Client: The target is an AAA domain-containing protein from Desulfitobacterium sp. LBE, possibly a single domain of it: MKKLIFICGASGIGKSTICSKLYRKMNNSAFVDSDYCRMIYPFEFSDELKAIVEDNMATMLINYLKCSSIENIIFLYGFHGPRKQIFSNIMTKLADTGIPYAFVPVILECELEENIRRARNDGRDETRIKFGIENSRDVYNPYDYSRLDITHLTVDEAVGKIINVINHI

The starting minibinder is: LEEILARLREALSKGGLFRMKETKNWVPVFYVIKREELTEEEIEKIRELGKSVKRELRKQGYKVFVAFSADDDLVMLLVQIFKPS

Computed backbone of the complex, before any changes:
Amino acid sequence: MKKLIFICGASGIGKSTICSKLYRKMNNSAFVDSDYCRMIYPFEFSDELKAIVEDNMATMLINYLKCSSIENIIFLYGFHGPRKQIFSNIMTKLADTGIPYAFVPVILECELEENIRRARNDGRDETRIKFGIENSRDVYNPYDYSRLDITHLTVDEAVGKIINVINHI
Amino acid sequence: LEEILARLREALSKGGLFRMKETKNWVPVFYVIKREELTEEEIEKIRELGKSVKRELRKQGYKVFVAFSADDDLVMLLVQIFKPS
């Protein structure tokens, strides 16, 4: 059975690094990073570009669902602003395909001071760090999803624990 | 199974977007609605429906995946029921 492994969490905690290692440790896997579905310069908010980015993500996910040799699809995405509606639209499109998959959401959690440290280490300016952290840390509280605290984990340890979550669903 | 699918259809057909399609191997169920369209009591009923469906069908040998959320914008319920082989 194919799995859609949805990885989310606060801005700047190292999700992209973890997902990049995760998919290479899982056989027959693919990685859809939502940031690479919006590599448009300059990127300006418009209804047209939001619709294109939504369609890019849905199309990539559906293409991997259709591929018989792919069993694990890692989808990295974050919730803020219109992204919840975009996520619901994507999930609707996946449901409409009729292709079987198990939805496996994992929220990566990180204590505030370590979140800030990781964001700084990623080269983010202080205004971006403060705004993103303050506005993205509470977004996942109302979600009945599996949670993994990565504050004291290396990337390899976090990958191992995510694989354990996937194997014990 | 039929009774549980009827409960899902009855509970989730009152506005918003509802998708349910029984196939040979599985039943995907997806529901999304603006939070403002539901009372807090209605939101809690949907959360508990997801939990009860998961529990009841797993006792019957189904693999069941449930994901629920109720943030400040949307209420979403995903139920995926895989029929025993």
């Amino acid at each position: 059975m194919k799995k859609l492994i949805f990885i989310c969490g606060a801005s700047g905690i190292g999700k992209s690094t973890i997902c990049s290692k995760l998919y290479r440790k899982m056989n027959n896997s693919a990685f859809v990073d939502s940031d690479y579905c919006r590599m448009i310069y300059p990127f300006e908010f418009s209804d047209e570009l939001k619709a294109i980015v939504e369609d890019n993500m849905a199309t990539m996910l559906i293409n991997y669902l259709k591929c018989s040799s792919i069993e694990n699809i890692i989808f990295l995405y974050g919730f803020h602003g219109p992204r919840k509606q975009i996520f619901s639209n994507i999930m609707t499109k996946l449901a409409d395909t009729g292709i079987p998959y198990a939805f496996v959401p994992v929220i990566l959690e990180c204590e505030l001071e370590e979140n800030i440290r990781r964001a700084r280490n990623d080269g983010r300016d202080e205004t971006r760090i403060k705004f993103g952290i303050e506005n993205s840390r509470d977004v996942y509280n109302p979600y009945d999803y599996s949670r993994l605290d990565i504050t004291h984990l290396t990337v390899d340890e976090a990958v191992g624990k995510i694989i354990n979550v996937i194997n014990h669903i | 199974l039929e009774e549980i699918l009827a409960r899902l259809r009855e509970a989730l057909s009152k506005g918003g977007l509802f998708r349910m399609k029984e196939t040979k191997n599985w039943v995907p169920v997806f529901y999304v609605i603006k939070r403002e369209e539901l009372t807090e009591e209605e939101i809690e009923k949907i959360r508990e429906l997801g939990k009860s469906v998961k529990r009841e069908l797993r006792k019957q040998g189904y693999k069941v995946f449930v994901a629920f959320s109720a943030d400040d914008d949307l209420v979403m319920l995903l139920v995926q029921i895989f029929k025993p082989s």

Consultant: All the structures and outcomes here are model predictions, and none has been tested by experiment.

Client: L74F would impair recognition of the target. True?

Consultant: True, recognition is predicted to suffer. Binder Leu74 rests against target Lys84, and phenylalanine reaches Gln85 as well. Nearby, however, binder Asp71 loses contact with target Pro142, and the salt bridge to Lys84 passes from binder Asp72 to Asp73. The bulkier ring may unsettle that loop, so the starting design remains the parent.

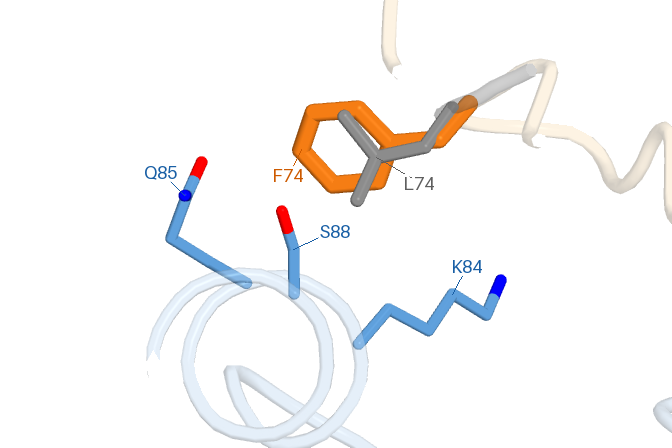
L74F beside target Lys84, Gln85 and Ser88, with the old side chain gray, the new one orange and the target's residues blue. These views use one predicted model apiece and draw its polar contacts as dashes; the discussion ignores those that don't recur across predictions.

Client: Would W26L likely compromise the binder's hold on the target?

Consultant: Yes, severely, according to the prediction. Trp26, on the binder's second strand, lies against target Ile99, Pro100 and Tyr101 and hydrogen-bonds to the backbone of Gly98. With leucine, no reliable bound arrangement emerges. Leucine has neither a broad, flat face nor a side-chain hydrogen-bond donor, and probably covers this loop poorly.

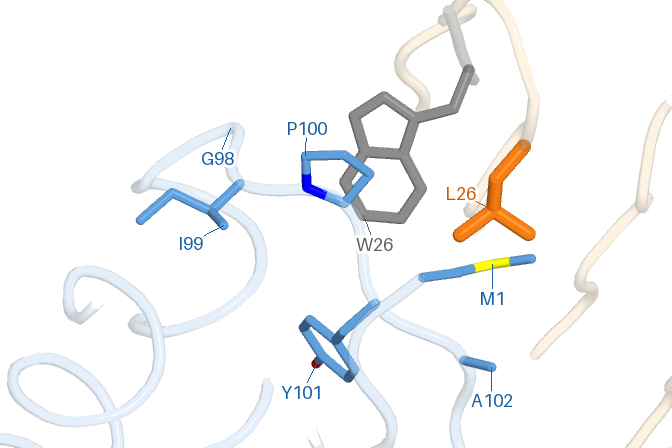
W26L with target Met1 and the stretch from Gly98 to Ala102.

Client: Is the design a worse binder than the parent after Q80R?

Consultant: Yes, it is predicted to bind far worse. Gln80, on the binder's fourth strand, hydrogen-bonds to the backbone of target Tyr101 and Phe103 and sits against Ala102 and Phe103. The arginine mutant cannot be placed on the target with confidence. A glutamine amide both donates and accepts hydrogen bonds, which suits exposed backbone. Arginine's longer, charged side chain only donates, a plausible reason for the loss.

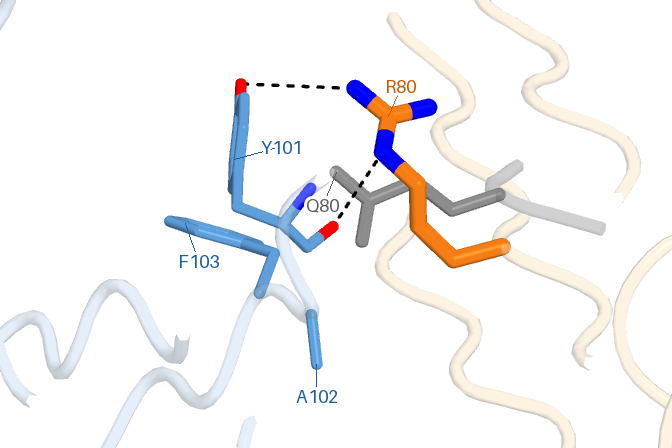
Q80R with target Tyr101, Ala102 and Phe103.

Client: Is the mutant combining R19Q, D72G, L78N and Q80R a poorer binder than the parent?

Consultant: Yes, a far poorer one in the model, again without a dependable pose. It gives up the charges behind the salt bridges from binder Arg19 to target Asp96 and from binder Asp72 to target Lys84. It also makes binder Leu78, which contacts target Phe103, polar. Since Q80R alone is so damaging, we cannot tell what the other substitutions cost.

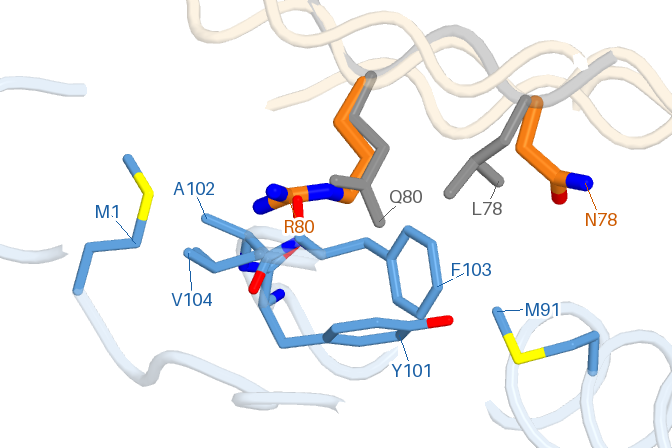
Q80R and L78N, overlaid on the parent's pose, with target Met1, Met91 and Tyr101 through Val104.

Client: F82R would weaken recognition of the target. True?

Consultant: True, weaker recognition is expected. Binder Phe82 nestles against target Met1, Tyr101 and Ala102, whereas arginine finds no lasting partner. Binder Trp26 picks up contact with Met1, apparently too little to compensate. This largely nonpolar patch seems to suit a ring better than a charge.

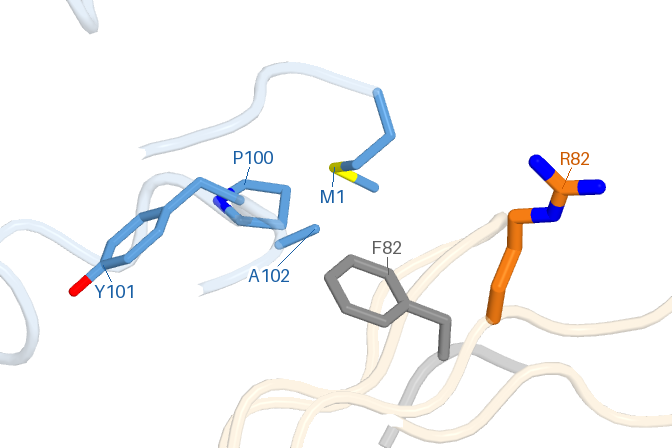
F82R with target Met1, Pro100, Tyr101 and Ala102.

Client: Would F65L be likely to loosen the hold?

Consultant: Unlikely; the predicted hold tightens. Phe65, on the binder's third strand, contacts target Met1, Ala102 and Ile169. Leucine keeps Ala102 and Ile169, and binder Lys63 now reaches Ile169 too. Perhaps the smaller hydrophobic side chain lets the strand settle more comfortably. This mutant becomes the parent.

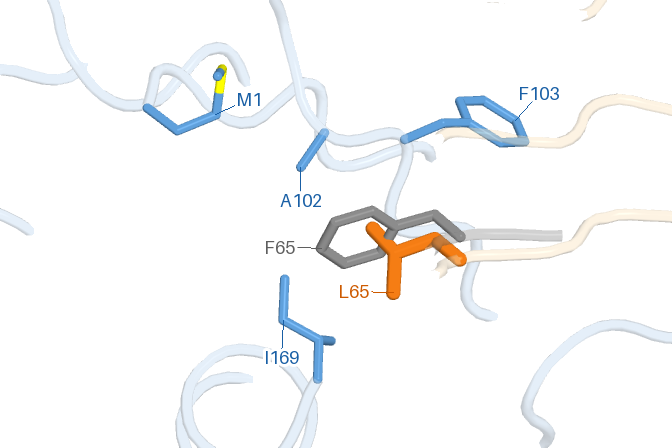
F65L with target Met1, Ala102, Phe103 and Ile169.

Client: Does the design bind worse than that parent after K63L?

Consultant: No, it is predicted to bind better, and K63L is carried forward. Binder Lys63 leans on target Ile169, while leucine only grazes Ile169 and Met1, so the contacts hardly explain the gain. Removing a charge beside these nonpolar side chains may help.

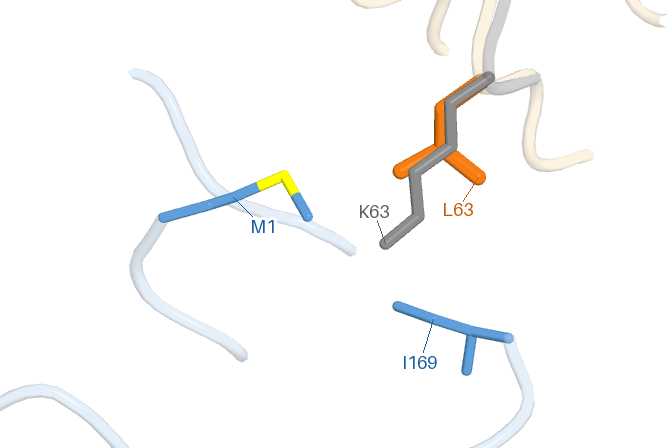
K63L with target Met1 and Ile169.

Client: Is the mutant with T23V, W26Y, P28V and D73E a poorer binder than the parent?

Consultant: No, the model makes it a better binder, and it becomes the parent. Binder Val28 meets target Ala95, where proline has no stable contact. Binder Val23 brushes target Gly98 and Pro100, which threonine does not steadily reach. Binder Tyr26 keeps tryptophan's contacts with target Ile99 and Pro100 but not Tyr101. Binder Glu73 skims target Gly81 and Lys84, much as aspartate skims Gln85.

Elsewhere, binder Arg19, Lys21 and Gln80 gain packing against target Thr92, Gly98 and Tyr101, respectively. Valine generally suits a strand better than proline, but no single substitution can be credited here.

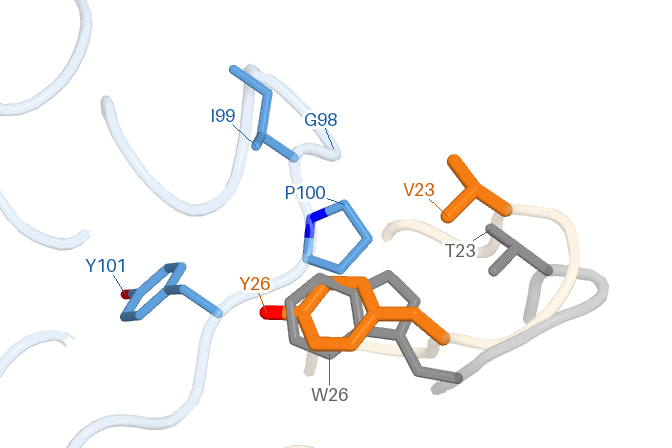
W26Y and T23V with target Gly98, Ile99, Pro100 and Tyr101.

Client: K21N would impair recognition. True?

Consultant: Not true; predicted recognition stays about steady. On the binder's first strand, Lys21 touches target Gly98. Asparagine keeps that contact and hydrogen-bonds to the backbone of target Ala95 and Asp96, while binder Val32 reaches target Ser88. The new bonds may merely replace bonds to water. The parent keeps lysine.

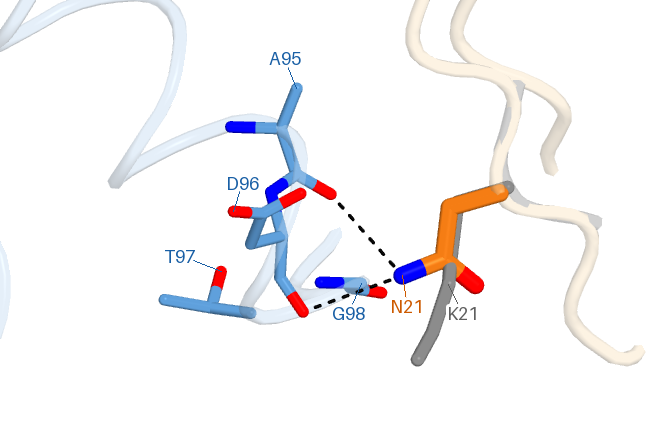
K21N with target Ala95, Asp96, Thr97 and Gly98.

Client: Would Y26I likely compromise the hold?

Consultant: Yes, the modelled hold is much weaker. Binder Tyr26 spans target Ile99 and Pro100, but isoleucine reaches only Pro100. Packing is also lost between binder Arg19, Val28 and Gln80 and target Thr92, Ala95 and Tyr101, respectively. Together with W26L, this suggests that a large aromatic side chain here helps seat the surrounding sheet.

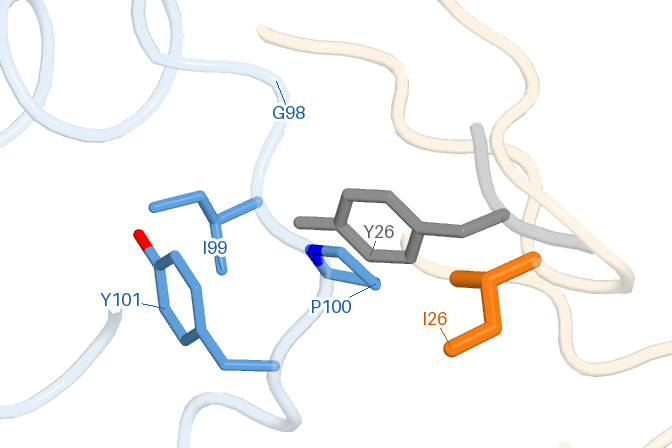
Y26I with target Gly98, Ile99, Pro100 and Tyr101.

Client: Is the design a worse binder after R19L, F30L, F68K and L74M together?

Consultant: Yes, it is expected to bind worse than the parent. Binder Leu19 touches target Ala95 and Asp96 but cannot form arginine's salt bridge to Asp96, which binder Lys21 takes over. Binder Phe30 covers Ser88, Met91 and Thr92 on a target helix, whereas leucine meets Thr92 and Ala95. Binder Met74 leaves leucine's partners, target Lys84 and Gln85, and just grazes Ser88.

Binder Lys68 keeps the backbone hydrogen bond to target Asp144 and adds a salt bridge, but binder Arg47 loses its own bridge there. Binder Ala67 also loses target Tyr145, and binder Ala70 loses its backbone bond to target Pro142, though binder Met76 gains target Met91. The new salt bridges look like exchanges rather than additions, and the blame cannot be divided among the substitutions.

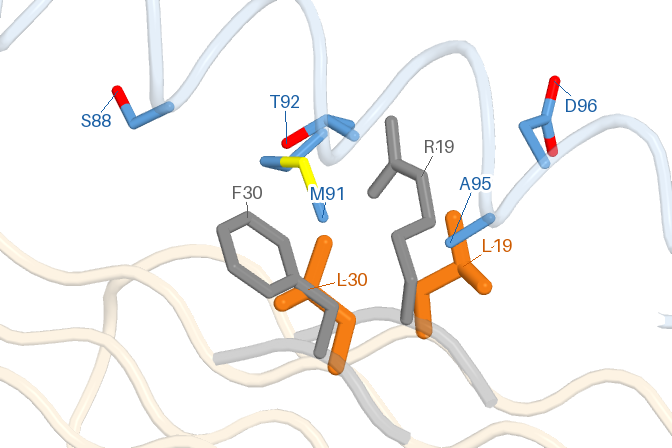
F30L and R19L with target Ser88, Met91, Thr92, Ala95 and Asp96.

Client: Is the E73L mutant a poorer binder than the parent?

Consultant: No, the two are roughly equivalent in the prediction. In its binder loop, Glu73 only skims target Gly81 and Lys84, and leucine is similarly peripheral to Lys84 and Gln85. Neither charge nor hydrophobicity seems to matter much at this edge, and glutamate stays.

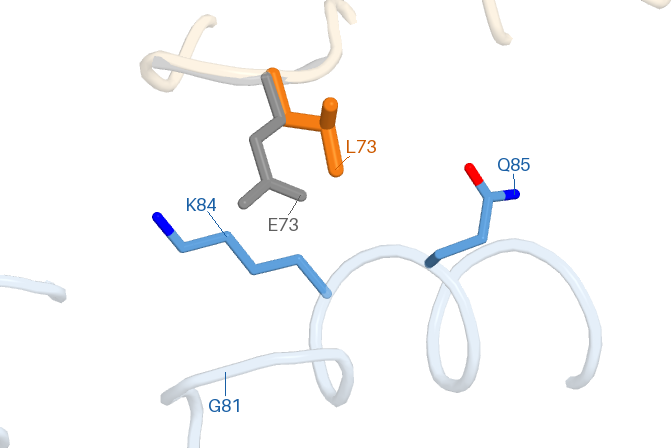
E73L with target Gly81, Lys84 and Gln85.

Client: Combining L17A, Y26F, F30W and A70V would impair recognition. True?

Consultant: True, computed recognition declines. Binder Ala17 loses leucine's contact with target Thr92, and binder Phe26 keeps target Pro100 but loses Ile99. Binder Val70 only brushes target Pro142, without alanine's backbone hydrogen bond. Binder Trp30 keeps phenylalanine's contacts, adds target Ala95 and hydrogen-bonds to Thr92.

Binder Met76 and Gln80 gain packing on target Tyr143 and Phe103, while binder Arg19, Ala67 and Phe68 lose it on target Thr92, Tyr145 and Asp144. The scattered losses apparently outweigh the gains, but no individual substitution is isolated.

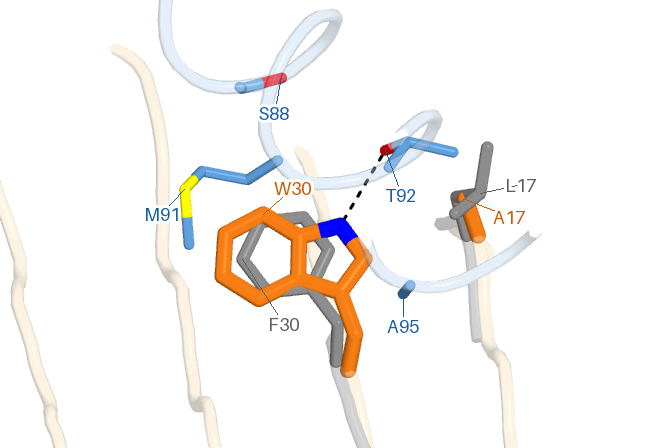
F30W and L17A with target Ser88, Met91, Thr92 and Ala95.

Client: Would K21Q likely weaken the hold?

Consultant: Unlikely; the predicted hold is about the same. Glutamine touches target Gly98 just as binder Lys21 does. As with asparagine, the positive charge seems dispensable, but nothing is gained and the parent is unchanged.

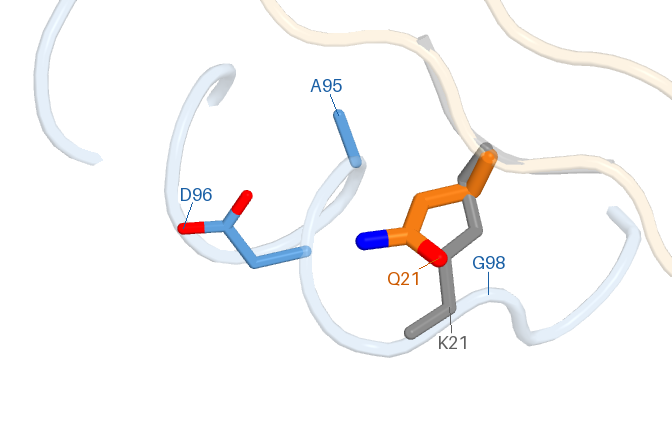
K21Q with target Ala95, Asp96 and Gly98.

Client: Does R19Y make the design a worse binder than the parent?

Consultant: Yes, it binds worse in the model. Binder Arg19 lies along target Thr92 and forms a salt bridge with Asp96. Tyrosine contacts target Ala95 and Asp96 and hydrogen-bonds to the latter, but loses Thr92. A neutral hydrogen bond is probably a poor replacement for the charge pair, so arginine stays.

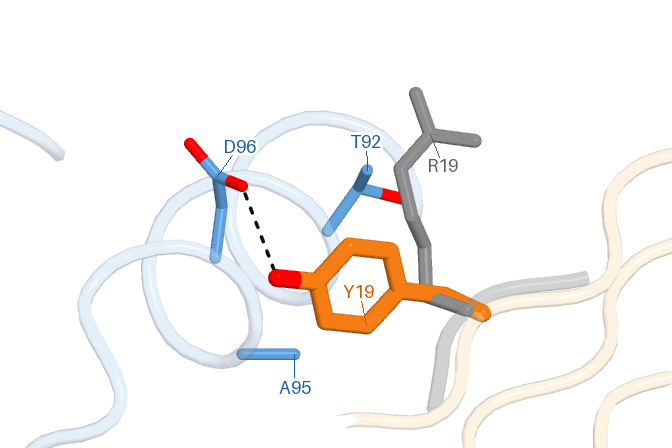
R19Y with target Thr92, Ala95 and Asp96.

Client: Which design comes out best overall?

Consultant: The one carrying T23V, W26Y, P28V, K63L, F65L and D73E. It is predicted to bind far better than the starting design, with a confidently modelled interface.

Its sequence is: LEEILARLREALSKGGLFRMKEVKNYVVVFYVIKREELTEEEIEKIRELGKSVKRELRKQGYLVLVAFSADDELVMLLVQIFKPS

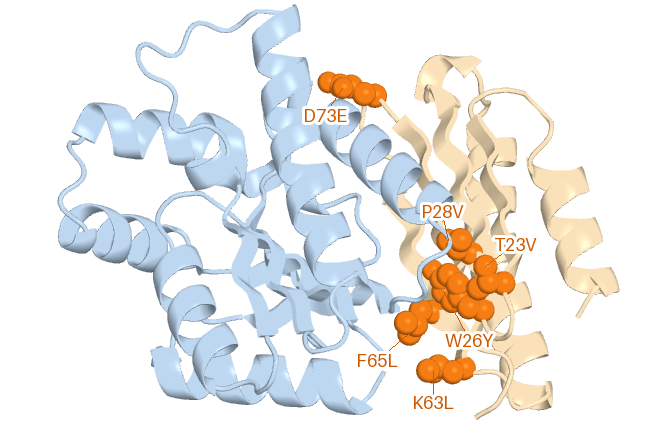
The whole final complex, with the target pale blue, the binder pale orange and the side chains that differ from the start as orange spheres.

Client: What does this target want from a binder?

Consultant: The predictions most clearly favor tyrosine or tryptophan at binder position 26, over target Ile99 and Pro100, and glutamine at 80, facing the backbone of target Tyr101 and Phe103. Near target Met1, Ala102 and Ile169, they favor nonpolar side chains: phenylalanine at 82 and leucine at 63 and 65. They also prefer arginine at 19, opposite target Asp96, and leucine at 74, against target Lys84.

The best design keeps binder Leu17, Val28, Phe30 and Met76 against the target helix, and Leu78 against target Phe103. It retains backbone bonds from binder Phe68 and Ala70 to target Asp144 and Pro142, and salt bridges from binder Arg47 and Asp72 to target Asp144 and Lys84. The separate worth of these contacts is unresolved, while binder positions 21 and 73 appear tolerant.

The predictions argue against leucine or isoleucine at 26, arginine at 80 or 82, tyrosine at 19 and phenylalanine at 74, and against new contacts that come at the expense of established ones.